Designing a minibinder for a BrnT family toxin

The target is a BrnT family toxin from Rhizobiaceae, with this sequence: MRIVFDEIKRRSNIQKHGYDFDLIEHSFFVAARIFEAKQGRKVAIGPIGPNLISVIFVPLGREGLSVLSMRRASKKERRAYGIV

The binder starts as: SAEEEFVKAVEKIKKKLKKVVKDKKIVKKIIKYLKEQDFGKAYDLVEKVIKEMKFSKKEKKILYKAEDDIVWLMVLVGSGKLKNIKEVVKKIKN

The predicted pose of the binder on its target:
């Protein structure tokens, strides 16, 4: 599996949310709960270290994905993940 | 119900956007995208607004919360619990 992203989006996400896309490992997606909205975008919710993290991504074929956003999971997202 | 949660979330987004975004046409366009479940375009337009217009730190925080609500809509729709979306979106005004 290849995790790719736009460098401009990576830098913007650090400024906006404080999270670097480089922190995302393949294991995050294996353990995450995945929610598929219509029109191609997906939300993966799962732990990275002590935090529950929400990652917005688009699949790229069978073996890749493109990360669009990464932030701490909201209260509602944590509930959907099943912690609350 | 999931349909009630969808309407509530869209109305929260609209309220937040109207509070800080003066251009009413932009707000209407974002809400139209949400009603069409085009959450990517809605999110991207909010991002464009944040980037291209000048907002205070407090106003940006409100806009970021609106984006969180859009992501919640993606999760809600992705849960598969919405059954009557056509009728639900008729209740939402721009």
């Amino acid at each position: 599996m290849r995790i790719v992203f736009d460098e401009i989006k990576r830098r913007s996400n650090i400024q906006k949310h404080g999270y670097d896309f480089d922190l995302i490992e393949h294991s995050f997606f294996v353990a995450a709960r995945i929610f598929e909205a219509k029109q191609g975008r997906k939300v993966a919710i799962g732990p990275i270290g002590p935090n529950l993290i929400s990652v917005i991504f688009v699949p790229l074929g069978r073996e890749g994905l493109s990360v669009l956003s990464m932030r701490r999971a909201s209260k509602k997202e944590r509930r959907a993940y099943g912690i609350v | 119900s999931a349909e009630e949660e969808f309407v509530k979330a869209v109305e929260k987004i609209k309220k937040k956007l109207k509070k800080v975004v003066k251009d009413k046409k932009i707000v209407k366009k974002i809400i139209k995208y949400l009603k069409e479940q085009d959450f990517g375009k809605a999110y991207d337009l909010v991002e464009k607004v944040i980037k291209e217009m000048k907002f205070s730190k407090k106003e940006k925080k409100i806009l970021y919360k609106a984006e969180d609500d859009i992501v919640w809509l993606m999760v809600l729709v992705g849960s598969g619990k919405l059954k009557n979306i056509k009728e639900v979106v008729k209740k939402i005004k721009n």

All structures and outcomes here are computed predictions, and none has been checked by experiment.

What does changing the binder's glutamate 47 to glutamine, methionine 74 to proline and glycine 78 to alanine do to the complex? It greatly weakens predicted binding, leaving no reliable pose. In the starting design, Glu47 in helix 3 forms a salt bridge with the target's Lys16. In helix 4, Met74 rests against the target's Ala37 and Val43, and Gly78 grazes the same strand as Ala37. Losing the charge or putting proline into a helix could each explain the result.

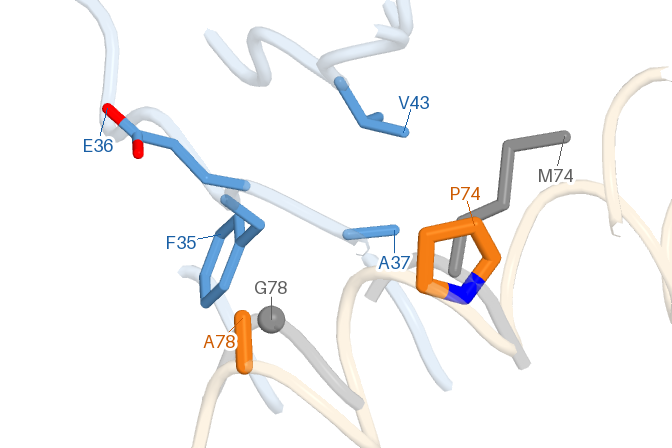
Methionine 74 to proline and glycine 78 to alanine, laid onto the earlier pose near the target's Phe35, Ala37 and Val43, with old side chains gray, new ones orange and target residues blue. Dashes in these pictures mark polar contacts in a single prediction; the text goes by what most predictions agree on, which may be fewer bonds.

Does changing tyrosine 64 to asparagine, glutamate 67 to glutamine and tryptophan 72 to asparagine leave binding unchanged? No, predicted binding falls sharply, with no dependable placement. Along the binder's helix 4, Tyr64 lies against the target's Lys16, Glu67 pairs with that lysine's charge, and Trp72 covers the target's Lys76. Small neutral amides probably replace neither the broad rings nor the acid.

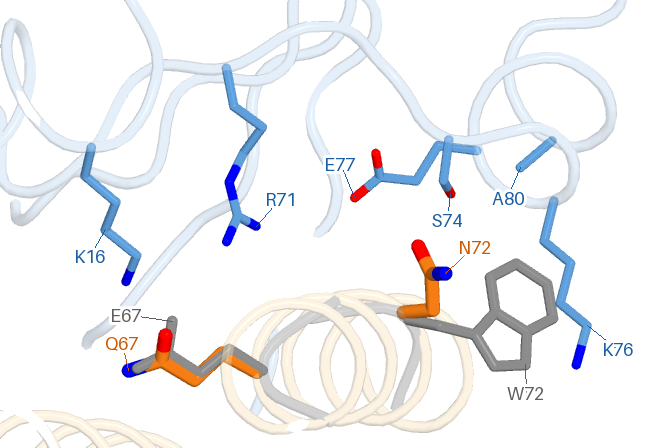
Tryptophan 72 to asparagine and glutamate 67 to glutamine, laid onto the earlier pose near the target's Lys16 and Lys76.

How does changing valine 71, valine 77 and glycine 78 to alanine alter the interaction? It is greatly diminished in the model, which cannot settle on a pose. All three sit in helix 4, where Val77 and Gly78 only brush the target but Val71 nestles against its Val43, Ile56 and Arg71. Trimming that valine may leave a gap, though it is not tested alone.

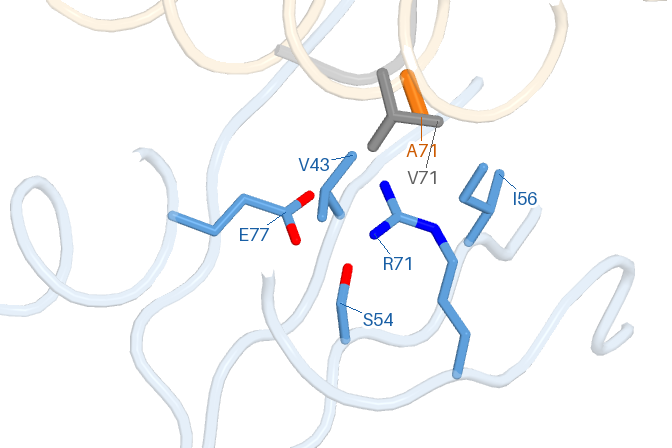
Valine 71 to alanine, near the target's Val43, Ile56 and Arg71.

What is the call on alanine 9 to glutamate, glycine 40 to aspartate and valine 71 to threonine: keep, cut or indifferent? Cut; predicted binding is far worse and the pose uncertain. The binder's Ala9, in helix 1, has no steady contact, and Gly40, in helix 3, skims the target's Arg41. Threonine at 71 would put a hydroxyl where valine offers a greasy methyl, but the blame cannot be divided.

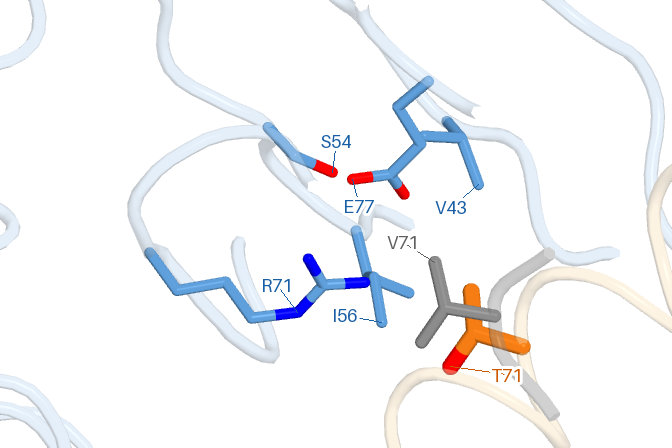
Valine 71 to threonine, near the target's Val43, Ser54 and Ile56.

Is the variant with isoleucine 31 to valine and valine 71 to glutamine better, worse or the same? Far better, by prediction, and it becomes the parent sequence that later rounds build on. Position 31, in helix 2, stays clear of the target. Gln71 still leans on the target's Ile56 and now hydrogen bonds to its Ser54 and Arg71, so it is the likelier cause: its longer side chain appears to reach polar partners that valine cannot use. The binder's Tyr43, Trp72 and Val75 also gain packing against the target's Ile56, Glu77 and Ile45, respectively.

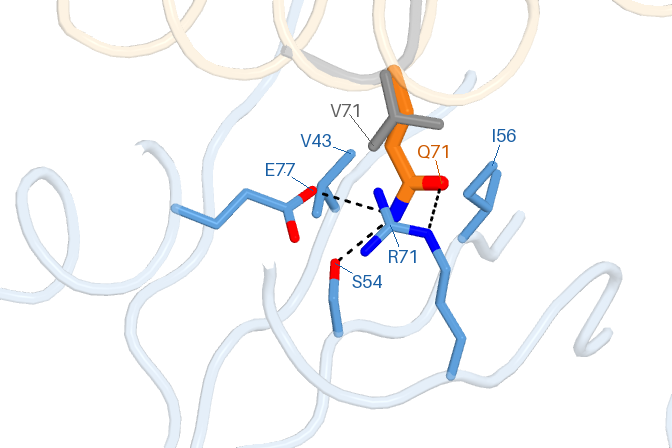
Valine 71 to glutamine, near the target's Ser54, Ile56 and Arg71.

What would you expect from glutamine 37 to asparagine? Expect roughly unchanged binding, so the parent sequence stays. In the loop before helix 3, Gln37 lies against the target's Lys38, which the shorter asparagine hardly reaches. That contact seems to contribute little.

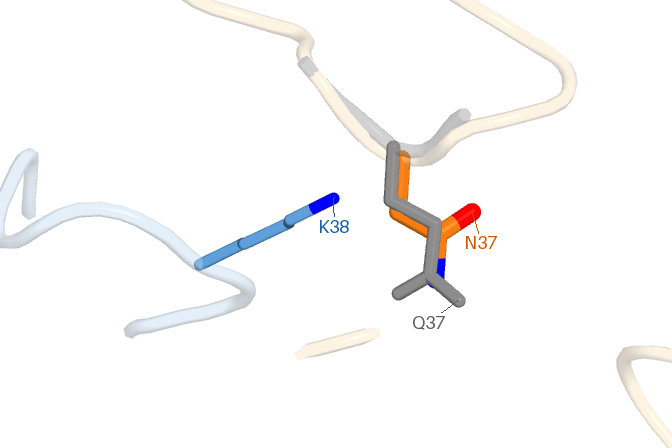
Glutamine 37 to asparagine, beside the target's Lys38.

What does glycine 40 to proline do to the strength of the complex? It strengthens it in the prediction, and the change is carried forward. Where glycine only skims the target's Arg41, the proline ring fits against its Ala37, Lys38, Gln39 and Arg41. Proline suits the first turn of a helix and may stiffen this corner. The binder's Gln37 and Phe39 lose packing, but its Glu36 backbone now hydrogen bonds to the target's Lys38, and its Asp38 touches that lysine and hydrogen bonds to the target's Gln39.

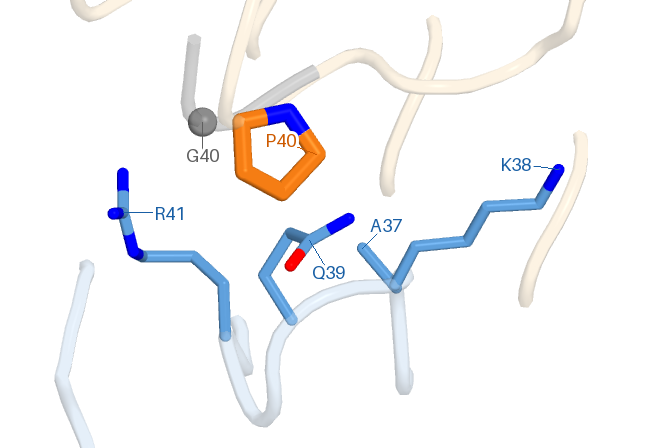
Glycine 40 to proline, near the target's Ala37, Lys38, Gln39 and Arg41.

Does changing glutamate 36 to leucine, proline 40 to tyrosine and aspartate 44 to glutamate leave binding unchanged? No, computed binding drops steeply. Position 36, at the end of helix 2, loses its backbone bond to the target's Lys38, and position 44, in helix 3, loses its salt bridge to the target's Arg41. The bulky Tyr40 keeps contact with that arginine but otherwise moves to the target's Ile56 and Leu68. The binder seems to shift, and new hydrogen bonds from its Tyr43 do not compensate.

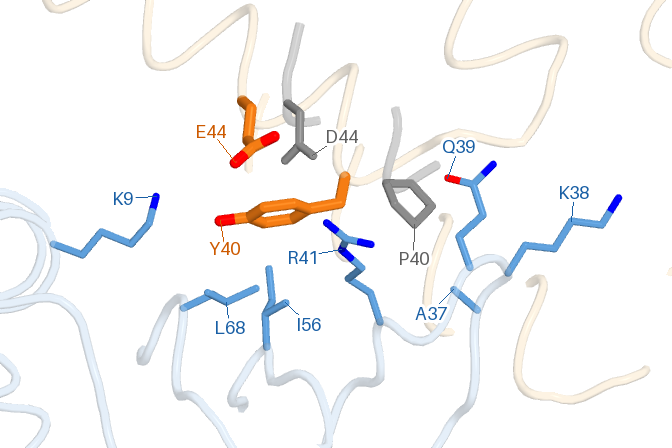
Proline 40 to tyrosine and aspartate 44 to glutamate, with the target's Lys9, Arg41, Ile56 and Leu68.

How do tyrosine 43 to leucine, tyrosine 64 to isoleucine and glutamate 67 to glutamine alter the interaction? The predicted interaction is much diminished, and no convincing pose emerges. The changes remove the helix 3 ring that meets the target's Ile56, along with the ring and acid beside its Lys16. Hydrophobic side chains alone may not replace them.

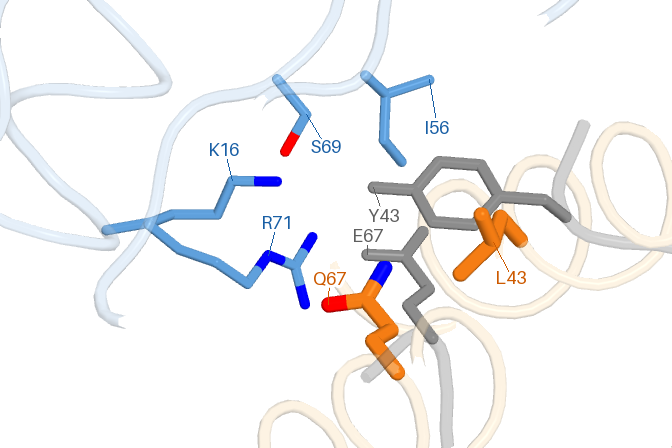
Tyrosine 43 to leucine and glutamate 67 to glutamine, near the target's Lys16 and Ile56.

Should lysine 41 to glutamate with lysine 81 to leucine be kept or cut? Cut; modelled binding worsens greatly. The binder's Lys41, in helix 3, gives up a faint touch on the target's Gln39, while loop position 81 has no steady contact either way. The binder's Glu36 and Asp38 also lose their hydrogen bonds to the target. Another acid near Asp38 and Asp44 may unsettle this corner of the binder.

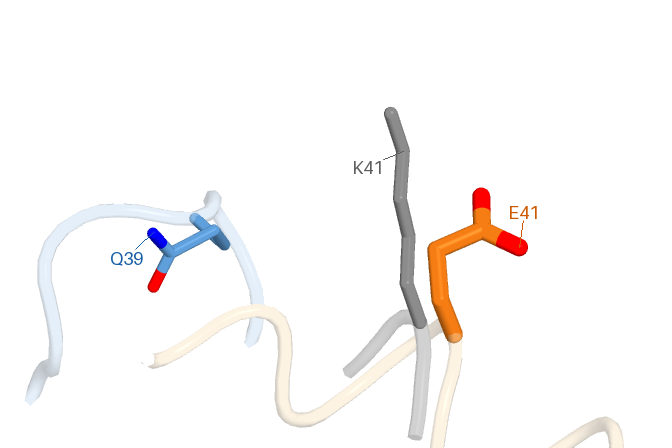
Lysine 41 to glutamate, near the target's Gln39.

Is the variant with lysine 41 to glutamate, tyrosine 64 to phenylalanine and glutamine 71 to valine better, worse or the same? It is predicted to be far worse, with no trustworthy pose. Valine cannot make Gln71's hydrogen bonds to the target's Ser54 and Arg71, and Glu41 recurs from the previous round. With both present, little can be said about dropping the binder's Tyr64 hydroxyl.

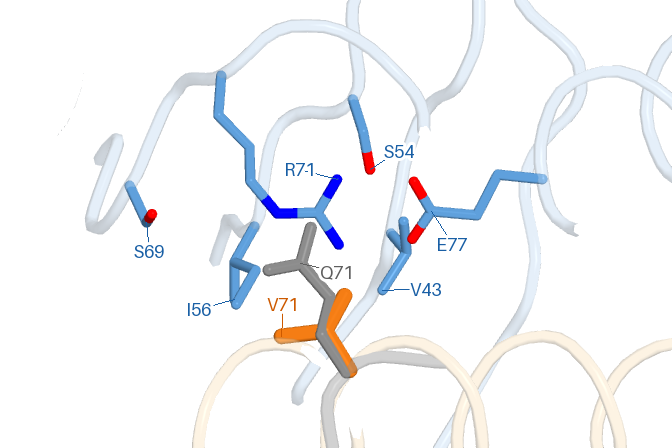
Glutamine 71 to valine, laid onto the earlier pose near the target's Ser54, Ile56 and Arg71.

What would you expect from aspartate 38 to lysine? Expect weaker binding. In the binder's loop, Asp38 touches the target's Lys38 and hydrogen bonds to its Gln39, whereas lysine merely grazes Gln39. The binder's Glu36 loses its backbone bond and Pro40 loses some packing, suggesting that the aspartate holds the whole corner in place.

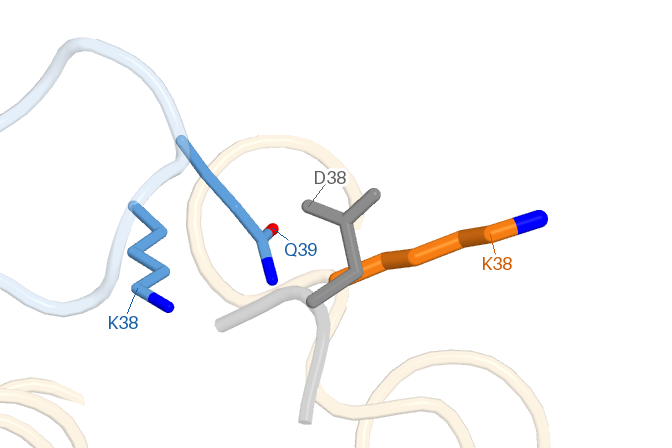
Aspartate 38 to lysine, near the target's Lys38 and Gln39.

What does aspartate 38 to isoleucine do to the complex? It weakens predicted binding greatly. Isoleucine cannot hydrogen bond through its side chain to the target's Gln39, and the same neighboring contacts disappear. Since an uncharged residue fares even worse than lysine, repulsion cannot be the whole explanation; aspartate's small, polar shape probably matters.

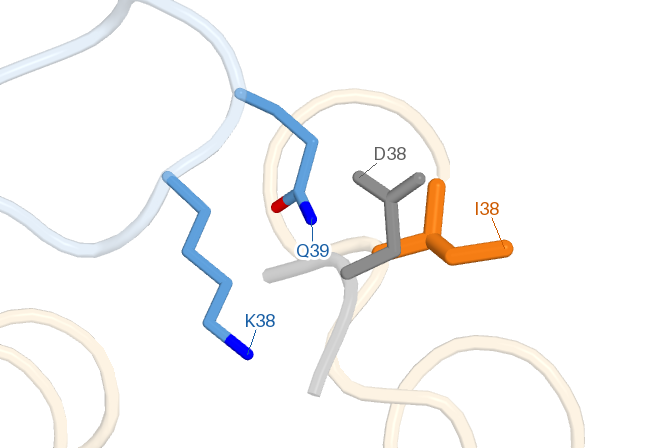
Aspartate 38 to isoleucine, near the target's Lys38 and Gln39.

Does changing glutamate 36 to aspartate and tyrosine 64 to glycine leave binding unchanged? No, predicted binding goes down. Asp36 lacks the backbone bond to the target's Lys38, and Gly64 has nothing to lay against its Lys16. The binder's Asp38 also loses its bond to the target's Gln39. Either change could be responsible, and a new hydrogen bond from the binder's Gln71 to the target's Glu77 does not offset them.

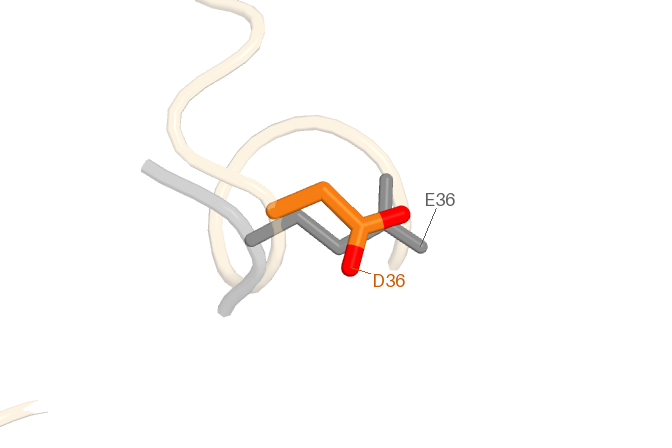
Glutamate 36 to aspartate, with no target residue close enough to be drawn.

How do isoleucine 30 to leucine, lysine 41 to serine and aspartate 69 to glutamate alter the interaction? It is enhanced in the model, and this variant becomes the parent sequence. The compact Ser41 hydrogen bonds to the target's Gln39, which lysine only brushes. In helix 4, the longer Glu69 forms a salt bridge with the target's Lys76, where aspartate has no steady contact. Position 30, in helix 2, remains off the interface. This round cannot apportion the credit.

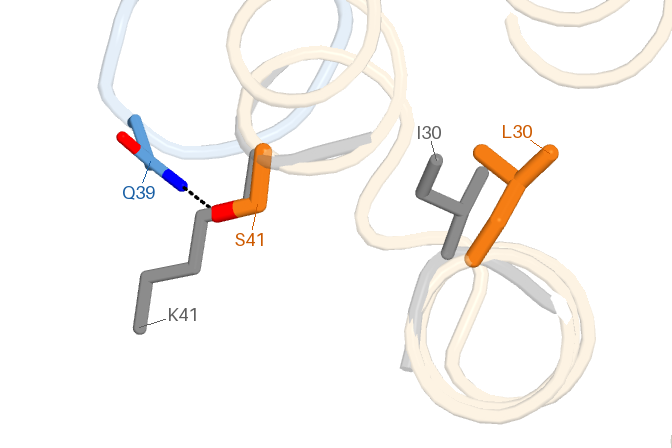
Lysine 41 to serine and isoleucine 30 to leucine, with the target's Gln39.

What is the call on tyrosine 64 to isoleucine, glutamate 67 to aspartate and tryptophan 72 to glutamate? Cut; predicted binding is far poorer, without a credible pose. The binder loses the rings lying against the target's Lys16 and its Lys76 and Glu77, and the acid facing Lys16 is shortened. Glu72 might attract the target's Lys76, but it offers less surface and could repel Glu77.

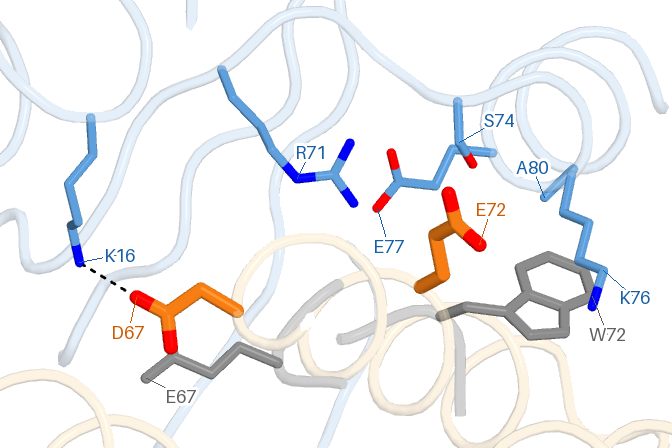
Tryptophan 72 to glutamate and glutamate 67 to aspartate, laid onto the earlier pose near the target's Lys16, Lys76 and Glu77.

Is the glutamate 69 to alanine variant better, worse or the same as the parent sequence? About the same, by prediction, so Glu69 stays. The salt bridge to the target's Lys76 vanishes, but so does the close approach of the binder's like-charged Lys12 to that residue. The bridge looks dispensable, which points to Ser41 or Leu30 for the earlier gain.

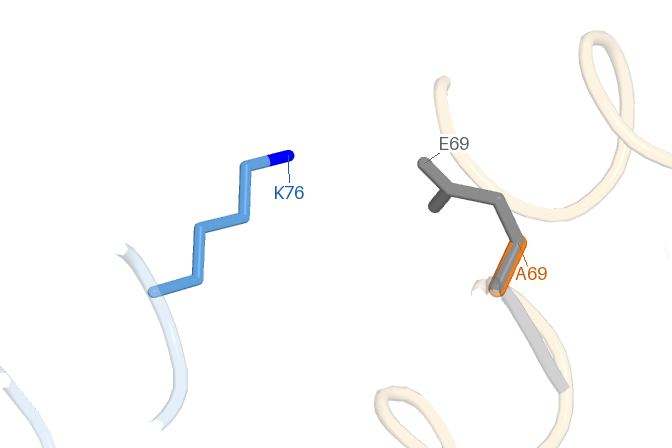
Glutamate 69 to alanine, near the target's Lys76.

What would you expect from glutamate 67 to aspartate with glutamate 69 to tyrosine? Expect much weaker binding. Asp67 keeps the salt bridge to the target's Lys16, and Tyr69 loses only the bridge to its Lys76 that alanine gives up harmlessly. The contacts do not explain so large a drop.

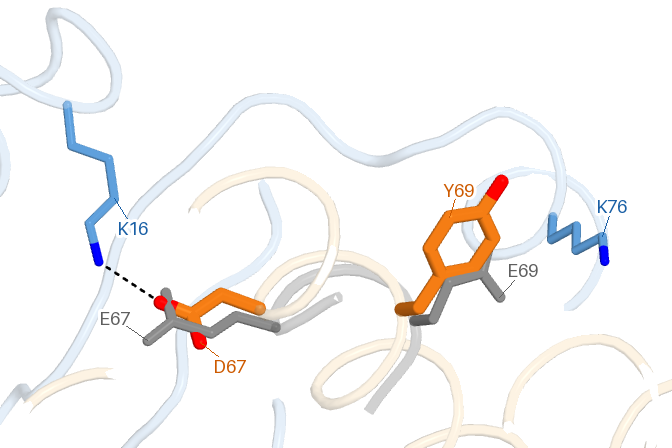
Glutamate 67 to aspartate and glutamate 69 to tyrosine, near the target's Lys16 and Lys76.

What does aspartate 44 to leucine do to the complex? It weakens it greatly in the prediction. The salt bridge to the target's Arg41 gives way to a glancing touch, and the binder's Glu36 and Asp38 lose their hydrogen bonds, despite some new packing elsewhere. This charge pair seems to anchor helix 3.

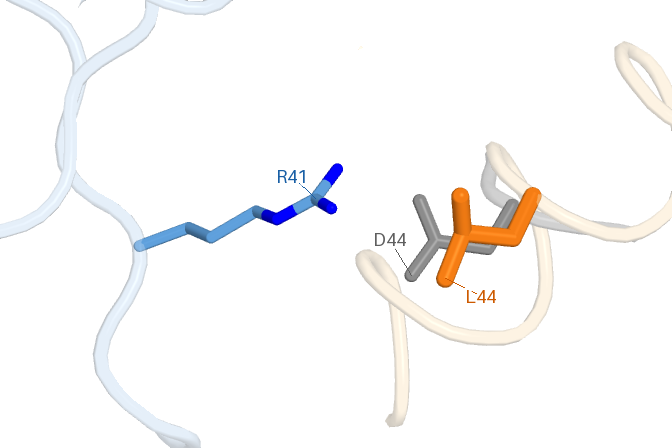
Aspartate 44 to leucine, beside the target's Arg41.

The best design overall carries Leu30, Val31, Pro40, Ser41, Glu69 and Gln71. It is predicted to bind far better than the start, with a confidently modelled interface: SAEEEFVKAVEKIKKKLKKVVKDKKIVKKLVKYLKEQDFPSAYDLVEKVIKEMKFSKKEKKILYKAEDEIQWLMVLVGSGKLKNIKEVVKKIKN

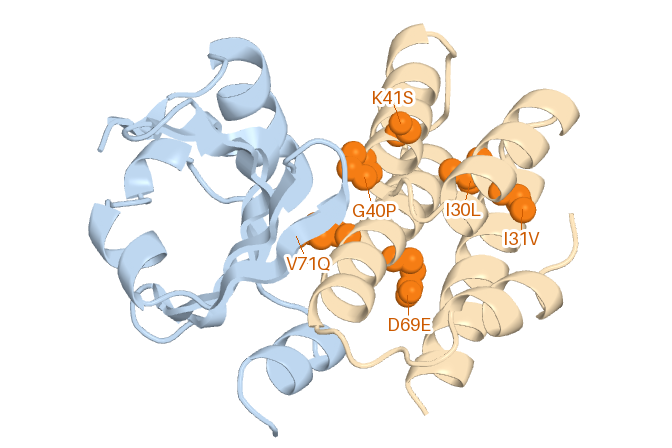
The final complex, with the target pale blue, the binder pale orange and side chains that differ from the start as orange spheres.

For this target, the predictions favor a binder with glutamine at 71, reaching the target's Ser54 and Arg71, and proline at 40, fitted against its stretch from Ala37 to Arg41. Around that proline they favor small polar residues: Asp38 and probably Ser41 for the target's Gln39, and Asp44 for its Arg41. Single changes give the firmest support to Pro40, Asp38 and Asp44.

The favored design also offers Glu47 and Glu67 to the target's Lys16 and Asp68 to its Arg71, lays the rings of Tyr43, Tyr64 and Trp72 against the target, and covers the target's hydrophobic strand residues with Met74 and Val75. These were changed only in groups or not at all, so their individual worth is less certain. Binder positions 37 and 69 tolerate asparagine and alanine, respectively. The predictions argue against lysine or isoleucine at 38 and leucine at 44 and, more tentatively, against glutamate at 41, a bulky ring at 40, proline within helix 4 and stripping away the aromatic side chains.